User: How does a nanobody grip a site where greasy helical side chains lie beside charged groups and exposed backbone? The target is the ICEBs1 excisionase from Bacillota.

Target sequence: MSRDRKIVNIDRKEDELSQITMLNAKDVQKILQVSQAKAYEIIRSLNMELKEKGFYVLQGKINKDYFEERFYGKG

Starting nanobody: QVQLQESGGGLVQAGGSLRLSCAASERISSFKTMGWFRQGPGKEREFAAAIIIDFGVPYYADSVKGRFTISRDNDKNTVYLQMNSLKPDDTAVYYCAAARRTIPGGNQTVSDFDYWGQGTQVTVSS

Computed backbone of the complex, before any changes:
């Protein structure tokens, strides 16, 4: 998968004032205490869910807010 | 009221296998983490295995890695513990546990979990 797709903010507030934080596989490994292979699997699964909702995704990275929602619920 | 019911315990010879089941009174997807603890004779309840329900991410205590496999079936509302290559030291009451938060790592503790089953006895004879 190419990384040429543009990241979009999944929050529909004003985008020019929004900050987008992405987690990479190393971040997911640390947070969930999993192998690198499992971290990429989780990122791929989460990105598949975002693509089904109509968002663009970056290969190998996951929107931090979405990750937290799926694993911890919104805070 | 959340209820967790274990089944599948029993007597087995060393080297044998058993599969424990934990049925929940509500959808297991309402929990973030489910797992198994065990309490041997005269010992404290200790962590054996846990799974993050949404993605099936498993964690194991060092003492059971490679021999035990935790899994879940959302359709049957059940978490399983497949126990292979059983040893006498695996003799314990096995408790199912659940929490509504994600608990990663292989060193989980009793205080991390809010809901508990009543336990099922596993006895491994030599």
């Amino acid at each position: 998968m190419s990384r040429d797709r543009k990241i979009v903010n999944i929050d529909r507030k004003e985008d020019e004032l929004s900050q987008i934080t992405m987690l990479n596989a190393k971040d997911v490994q640390k947070i969930l205490q999993v192998s690198q292979a499992k971290a990429y699997e989780i990122i791929r699964s989460l990105n598949m869910e975002l693509k089904e909702k109509g968002f663009y995704v970056l290969q190998g990275k996951i929107n931090k807010d979405y990750f937290e929602e799926r694993f911890y619920g919104k805070g | 009221q959340v209820q967790l019911q274990e089944s599948g315990g029993g007597l087995v010879q060393a080297g044998g296998s058993l599969r424990l089941s934990c049925a929940a009174s509500e959808r297991i997807s309402s929990f973030k983490t489910m797992g198994w603890f065990r309490q041997g004779p005269g010992k404290e309840r200790e962590f054996a295995a846990a799974i993050i329900i949404d993605f099936g991410v498993p964690y194991y205590a060092d003492s059971v890695k490679g021999r035990f496999t935790i899994s879940r079936d959302n359709d049957k509302n059940t978490v399983y513990l497949q126990m292979n290559s059983l040893k006498p030291d695996d003799t314990a009451v096995y408790y199912c546990a659940a929490a509504r938060r994600t608990i990663p790592g292989g060193n989980q503790t009793v205080s991390d979990f809010d809901y508990w089953g009543q336990g099922t006895q596993v006895t491994v004879s030599s």

Advisor: It has to cover nonpolar surface without stranding polar groups away from water. Here CDR2 lies against target I42, S45, L46, R70 and F71 and reaches target L32, Q33 and V34. CDR3 meets target L32, F71 and Y72, while CDR1 adds a hydrogen bond. These structures and all the outcomes, however plausible, are computed rather than measured. Numbering is sequential along each chain, and mutations are always in the binder.

User: What happens with T102K and G105R?

Advisor: In CDR3, T102 hydrogen-bonds to the backbone of target F71 and rests against target F71 and Y72, while G105 only grazes target L32 and Q33. This candidate ranks worse than the start, which remains the current lead. No reliable pose emerges. Long cationic side chains may suit this nonpolar patch poorly, but their effects cannot be separated.

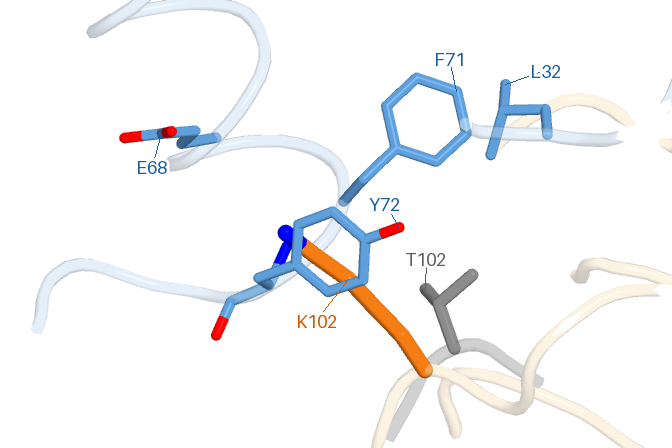
T102K is overlaid on the earlier pose near target F71 and Y72, with the old side chain gray, the new one orange and target residues blue. Throughout, dashed lines are the polar contacts of just the one model drawn; only those that persist from model to model count as bonds in the text.

User: And T102S with G105K?

Advisor: The same threonine beside target F71 and glycine near target L32 are replaced. Predicted affinity is lower, and the binding geometry is uncertain. Serine keeps a hydroxyl but loses a methyl that may help packing, though the lysine could equally be responsible.

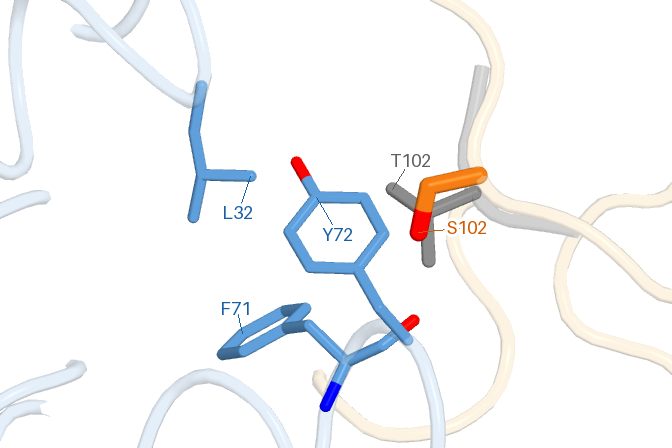
T102S is laid onto the earlier pose beside target L32, F71 and Y72.

User: How about I52T and G105Q?

Advisor: I52 in CDR2 leans on target F71, and G105 skims target L32 and Q33. The pair ranks lower. Without a dependable pose, one guess is that the smaller, more polar threonine covers the aromatic ring less well; glutamine's share is unknown.

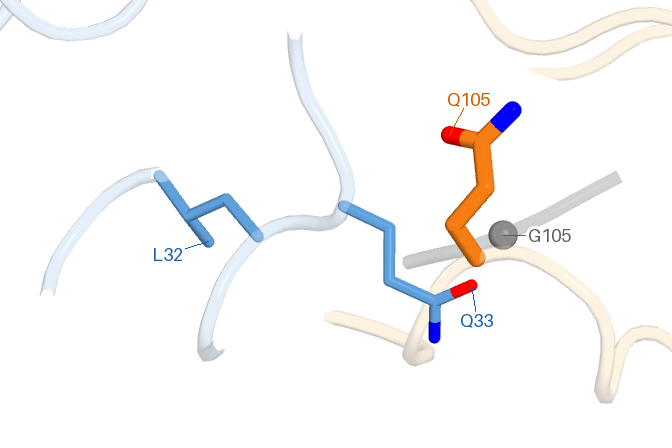
G105Q appears on the earlier pose with target L32 and Q33.

User: What does Y59G do?

Advisor: Y59 in CDR2 spreads across target L32, Q33 and V34 and hydrogen-bonds to that leucine's backbone. Predicted affinity is lower with glycine. The candidate cannot be placed confidently, but removing the whole side chain probably leaves this stretch uncovered.

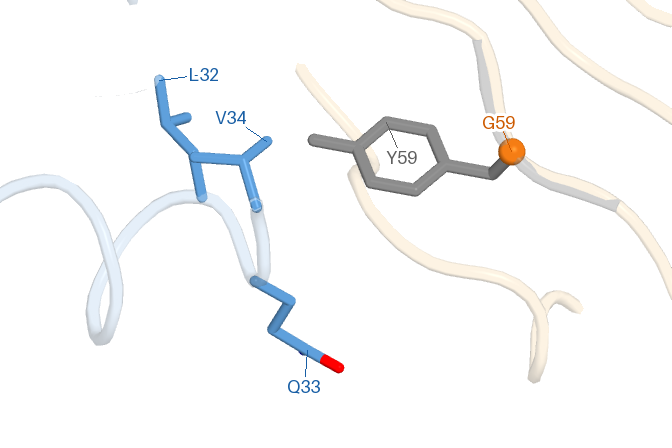
Y59G is superimposed on the earlier pose by target L32, Q33 and V34.

User: And P104T?

Advisor: P104 in CDR3 sits against target L32. The candidate ranks about the same, so proline stays. Threonine keeps the leucine contact and adds a hydrogen bond to target Q33, while binder F55 loses touch with target S45. The gain and loss may offset each other.

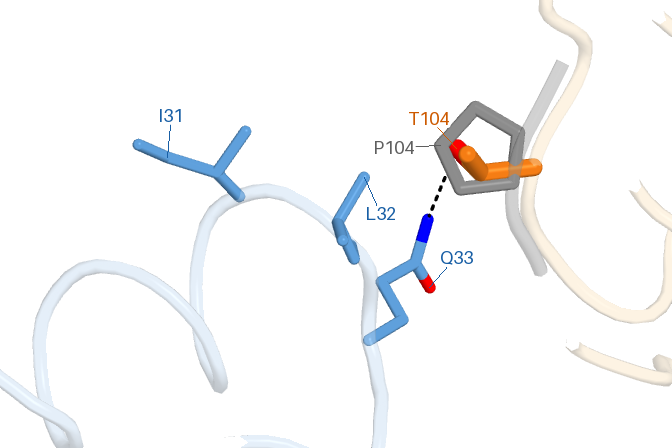
P104T is shown with target I31, L32 and Q33.

User: What about T102W alone?

Advisor: This replaces the threonine bonded to target F71's backbone and lying beside target Y72. It ranks worse, with no trustworthy pose. The indole may be too large for this spot, and threonine's hydroxyl is gone.

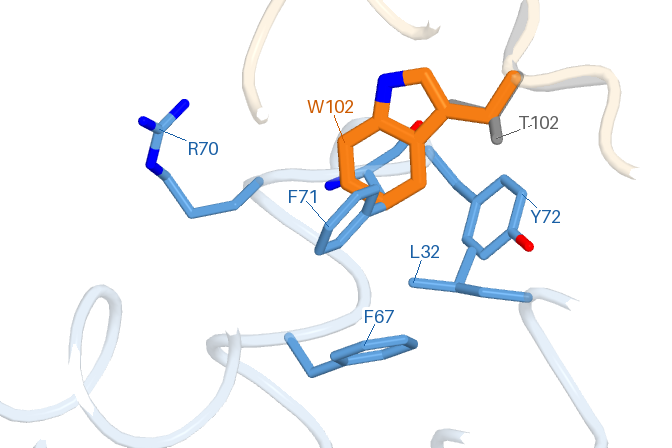
T102W is laid onto the earlier pose among target F67, R70, F71 and Y72.

User: How do T102Y and G105L fare?

Advisor: T102 contacts target F71 and Y72, and G105 brushes target L32 and Q33. Predicted affinity comes out lower. The new contacts are uncertain, but added bulk at either position might keep CDR3 from settling against the target.

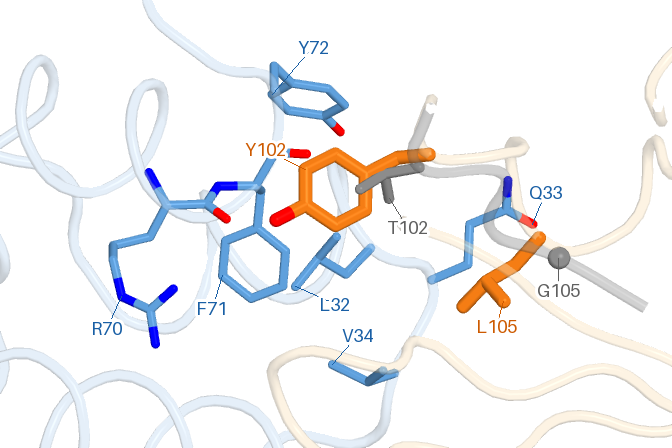
T102Y and G105L are overlaid on the earlier pose near target L32, Q33, F71 and Y72.

User: What follows from K32E?

Advisor: Binder K32, in CDR1, hydrogen-bonds to the backbone of target R70. The charge reversal ranks lower and yields no reliable pose. Glutamate cannot donate a hydrogen bond to a backbone carbonyl as lysine can, which may be the trouble.

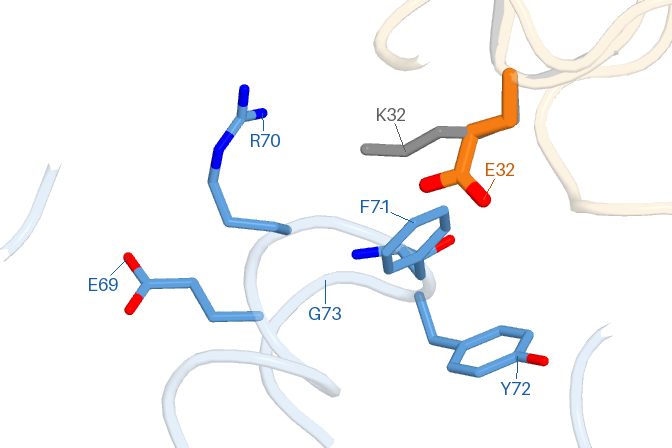
K32E appears on the earlier pose beside target E69, R70 and F71.

User: And F55Y with G105S?

Advisor: F55 in CDR2 nestles among target S45, L46, R70 and F71, whereas G105 hardly reaches target L32 and Q33. Together the mutations rank worse. The pose is doubtful. Burying tyrosine's hydroxyl could be costly, or serine could restrict a loop shape that glycine allows.

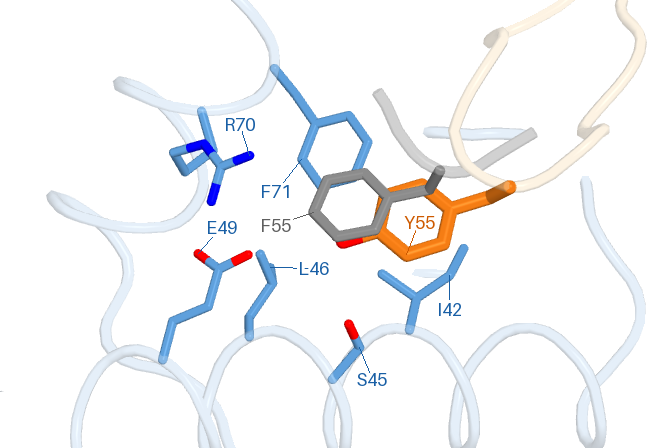
F55Y is shown with target S45, L46, E49, R70 and F71.

User: What about K32D and G105Y?

Advisor: They replace the lysine bonded to target R70's backbone and the glycine at the edge of target L32 and Q33. Predicted affinity is lower, with no clear placement. Aspartate may share glutamate's inability to donate a hydrogen bond, although the tyrosine clouds that reading.

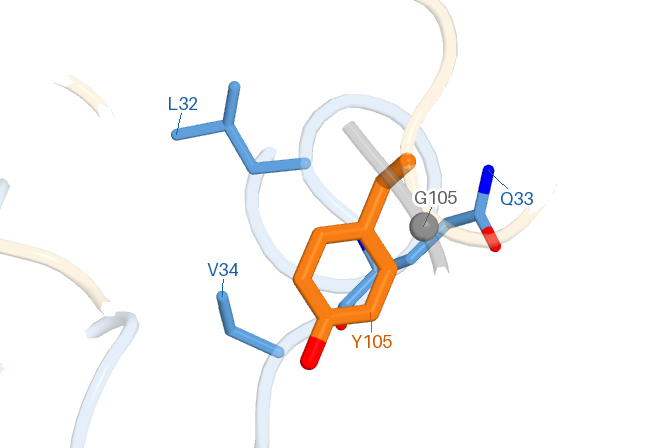
G105Y is superimposed on the earlier pose near target L32, Q33 and V34.

User: How do K32N and V57I fare?

Advisor: Binder K32 bonds to target R70's backbone, and V57 in CDR2 touches target I42. This candidate ranks far higher and becomes the current lead, carrying both mutations forward.

Binder N32 now hydrogen-bonds to target F71's backbone and lies against target K74. That lysine also gains hydrogen bonds to the backbone of binder S29 and F31, plus a salt bridge with binder D54. Binder I57, one carbon larger than valine, spans target I42 and F71, while binder F55 loses target S45. A short neutral amide and fuller nonpolar packing could both help, but neither mutation can be credited alone.

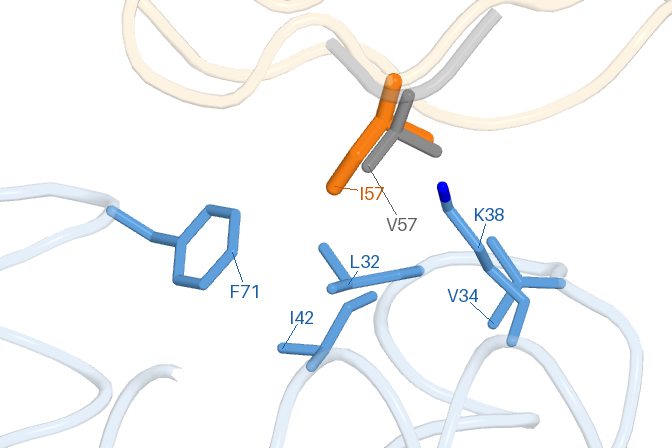
V57I is shown among target L32, V34, K38, I42 and F71.

User: What happens with F55E and I57Y?

Advisor: In the current lead, binder F55 contacts target L46, R70 and F71, and binder I57 contacts target I42 and F71. Predicted affinity is far lower. No dependable pose results; a charge in the greasy patch, an oversized ring at 57, or both could be responsible.

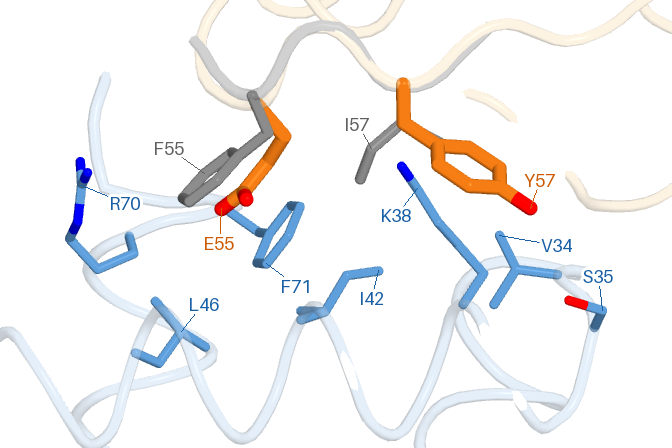
I57Y and F55E are laid onto the earlier pose near target I42, L46, R70 and F71.

User: And I57W with P104S?

Advisor: I57 bridges target I42 and F71, and P104 now rests on target L32 and Q33. The candidate ranks far worse, and its placement is unresolved. Tryptophan may overfill the space, while serine may loosen CDR3.

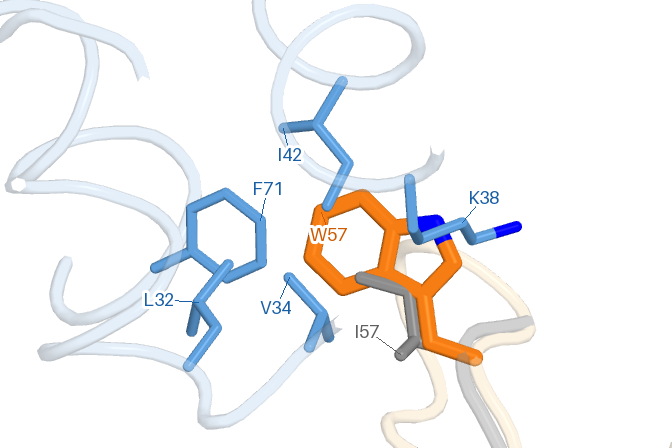
I57W is overlaid on the earlier pose with target V34, K38, I42 and F71.

User: What does T102V do?

Advisor: T102 bonds to target F71's backbone and touches target Y72. Valine ranks lower. Nearly identical in shape, it sits against target F71 and Y72 but makes no hydrogen bond, suggesting that threonine's hydroxyl matters beyond the space it fills.

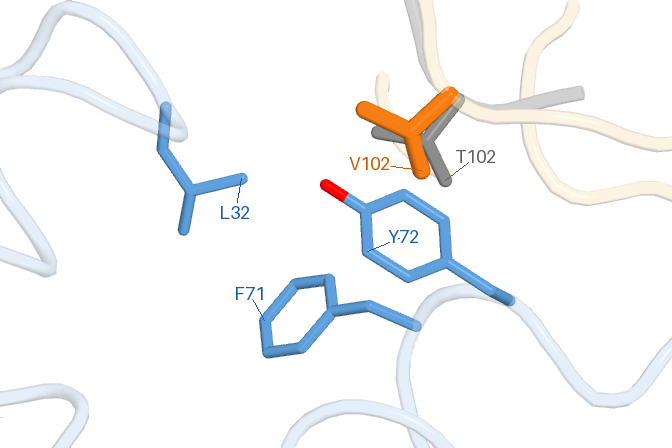
T102V is shown beside target L32, F71 and Y72.

User: And T102D?

Advisor: The same bond to target F71 and contact with target Y72 are involved. Here predicted affinity is far lower, and no reliable pose is found. A carboxylate beside aromatic rings and a backbone carbonyl would probably shed water with little compensation.

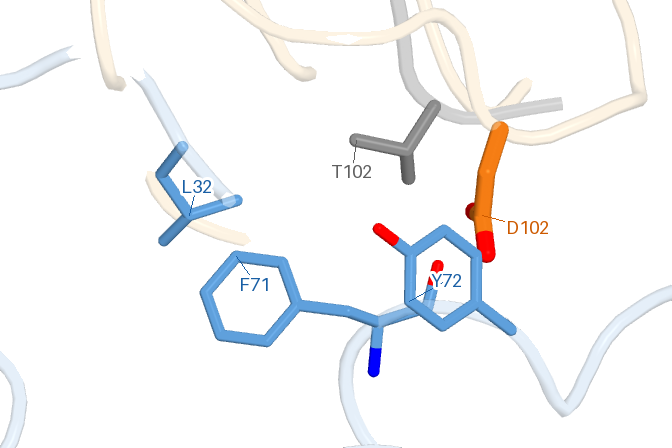
T102D appears on the earlier pose by target L32, F71 and Y72.

User: How about P104G?

Advisor: The proline ring lies against target L32 and Q33. With glycine, the candidate ranks far lower. The position no longer holds any consistent contact with the target, so lost packing and a floppier loop are both plausible causes.

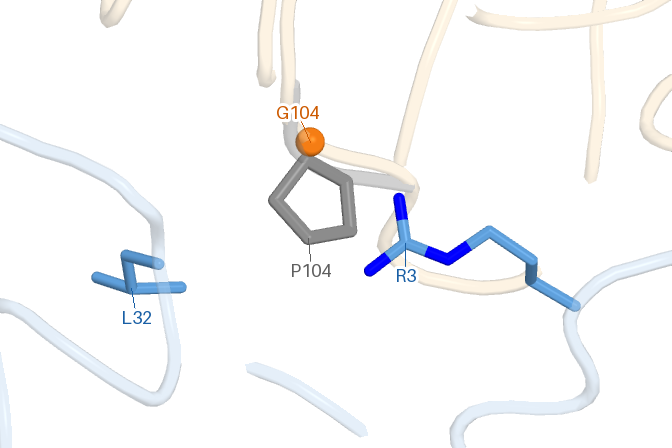
P104G is shown with target R3 and L32, with the old binder laid onto the new pose.

User: What happens with D54L?

Advisor: D54 in CDR2, paired with target R70 at the start, forms a salt bridge with target K74 in the current lead. Predicted affinity is higher with leucine, making this the new current lead.

Binder L54 settles against target R70 and F71, and binder F55 regains target S45. Target K74 loses the salt bridge and its contacts with binder S29, F31 and N32. Extending the nonpolar cover apparently outweighs those interactions, perhaps because water competes for exposed polar partners.

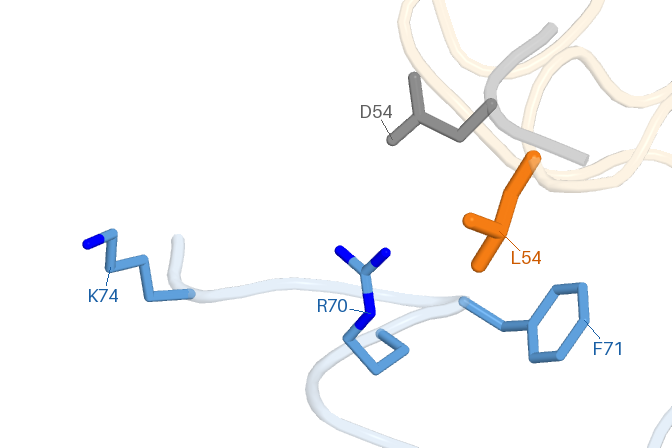
D54L is shown with target R70, F71 and K74.

User: What about G106S?

Advisor: G106 in CDR3 has no lasting contact with the target. The ranking is essentially unchanged, and glycine stays. Serine finds no steady partner either, consistent with a position outside the interface.

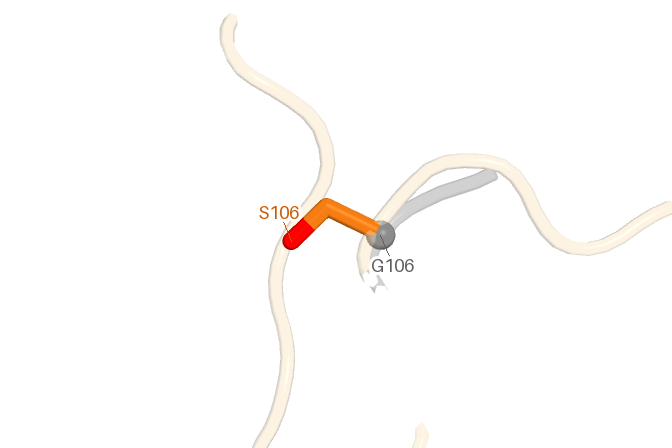
G106S is shown with no target residue near enough to draw.

User: And L54D with F55D?

Advisor: L54 covers target R70 and F71, while F55 meets target S45, L46 and F71. This pair ranks far worse and has no credible pose. It undoes the favorable leucine and probably adds a penalty by replacing an aromatic ring with a second charge.

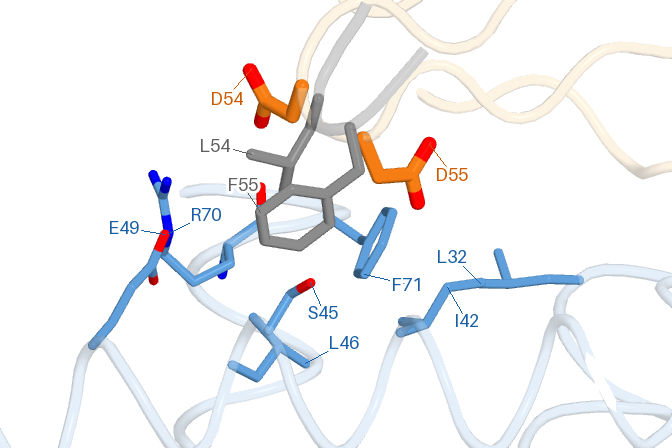
F55D and L54D are overlaid on the earlier pose near target S45, L46, R70 and F71.

User: Which design is best overall?

Advisor: The one carrying K32N, D54L and V57I. It ranks far better than the start, and its predicted interface is moderately confident.

Final sequence: QVQLQESGGGLVQAGGSLRLSCAASERISSFNTMGWFRQGPGKEREFAAAIIILFGIPYYADSVKGRFTISRDNDKNTVYLQMNSLKPDDTAVYYCAAARRTIPGGNQTVSDFDYWGQGTQVTVSS

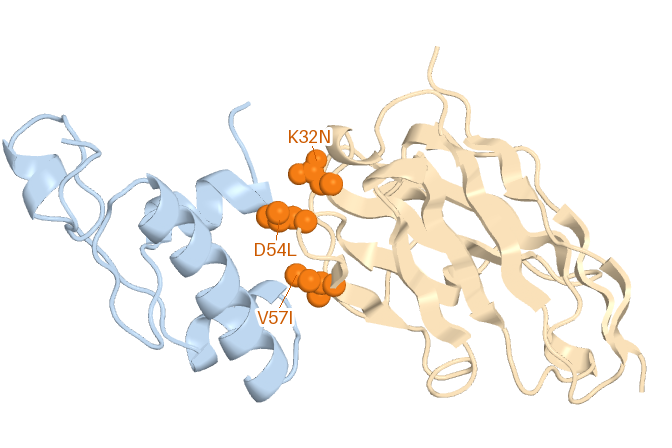
The whole final complex shows the target in pale blue and the binder in pale orange, with side chains changed by K32N, D54L and V57I as orange spheres.

User: What does this target want from a binder?

Advisor: The predictions favor a nonpolar cluster around target F71, made of binder I52, L54, F55 and I57 and extending onto target I42 and L46. They also favor small neutral polar residues, binder N32 and T102, that hydrogen-bond to the same phenylalanine's backbone, though N32 and I57 are supported only as a pair. Over target L32, they favor binder Y59 for packing and a backbone hydrogen bond, and a compact side chain at 104: proline, with threonine comparable in the starting design.

In the binder, they argue against acids at 32 and 102, tryptophan or loss of the hydroxyl at 102, and glycine at 59 or 104. Acids at 55, large aromatics at 57 and replacements for G105 also look unfavorable, but that evidence comes only from paired mutations.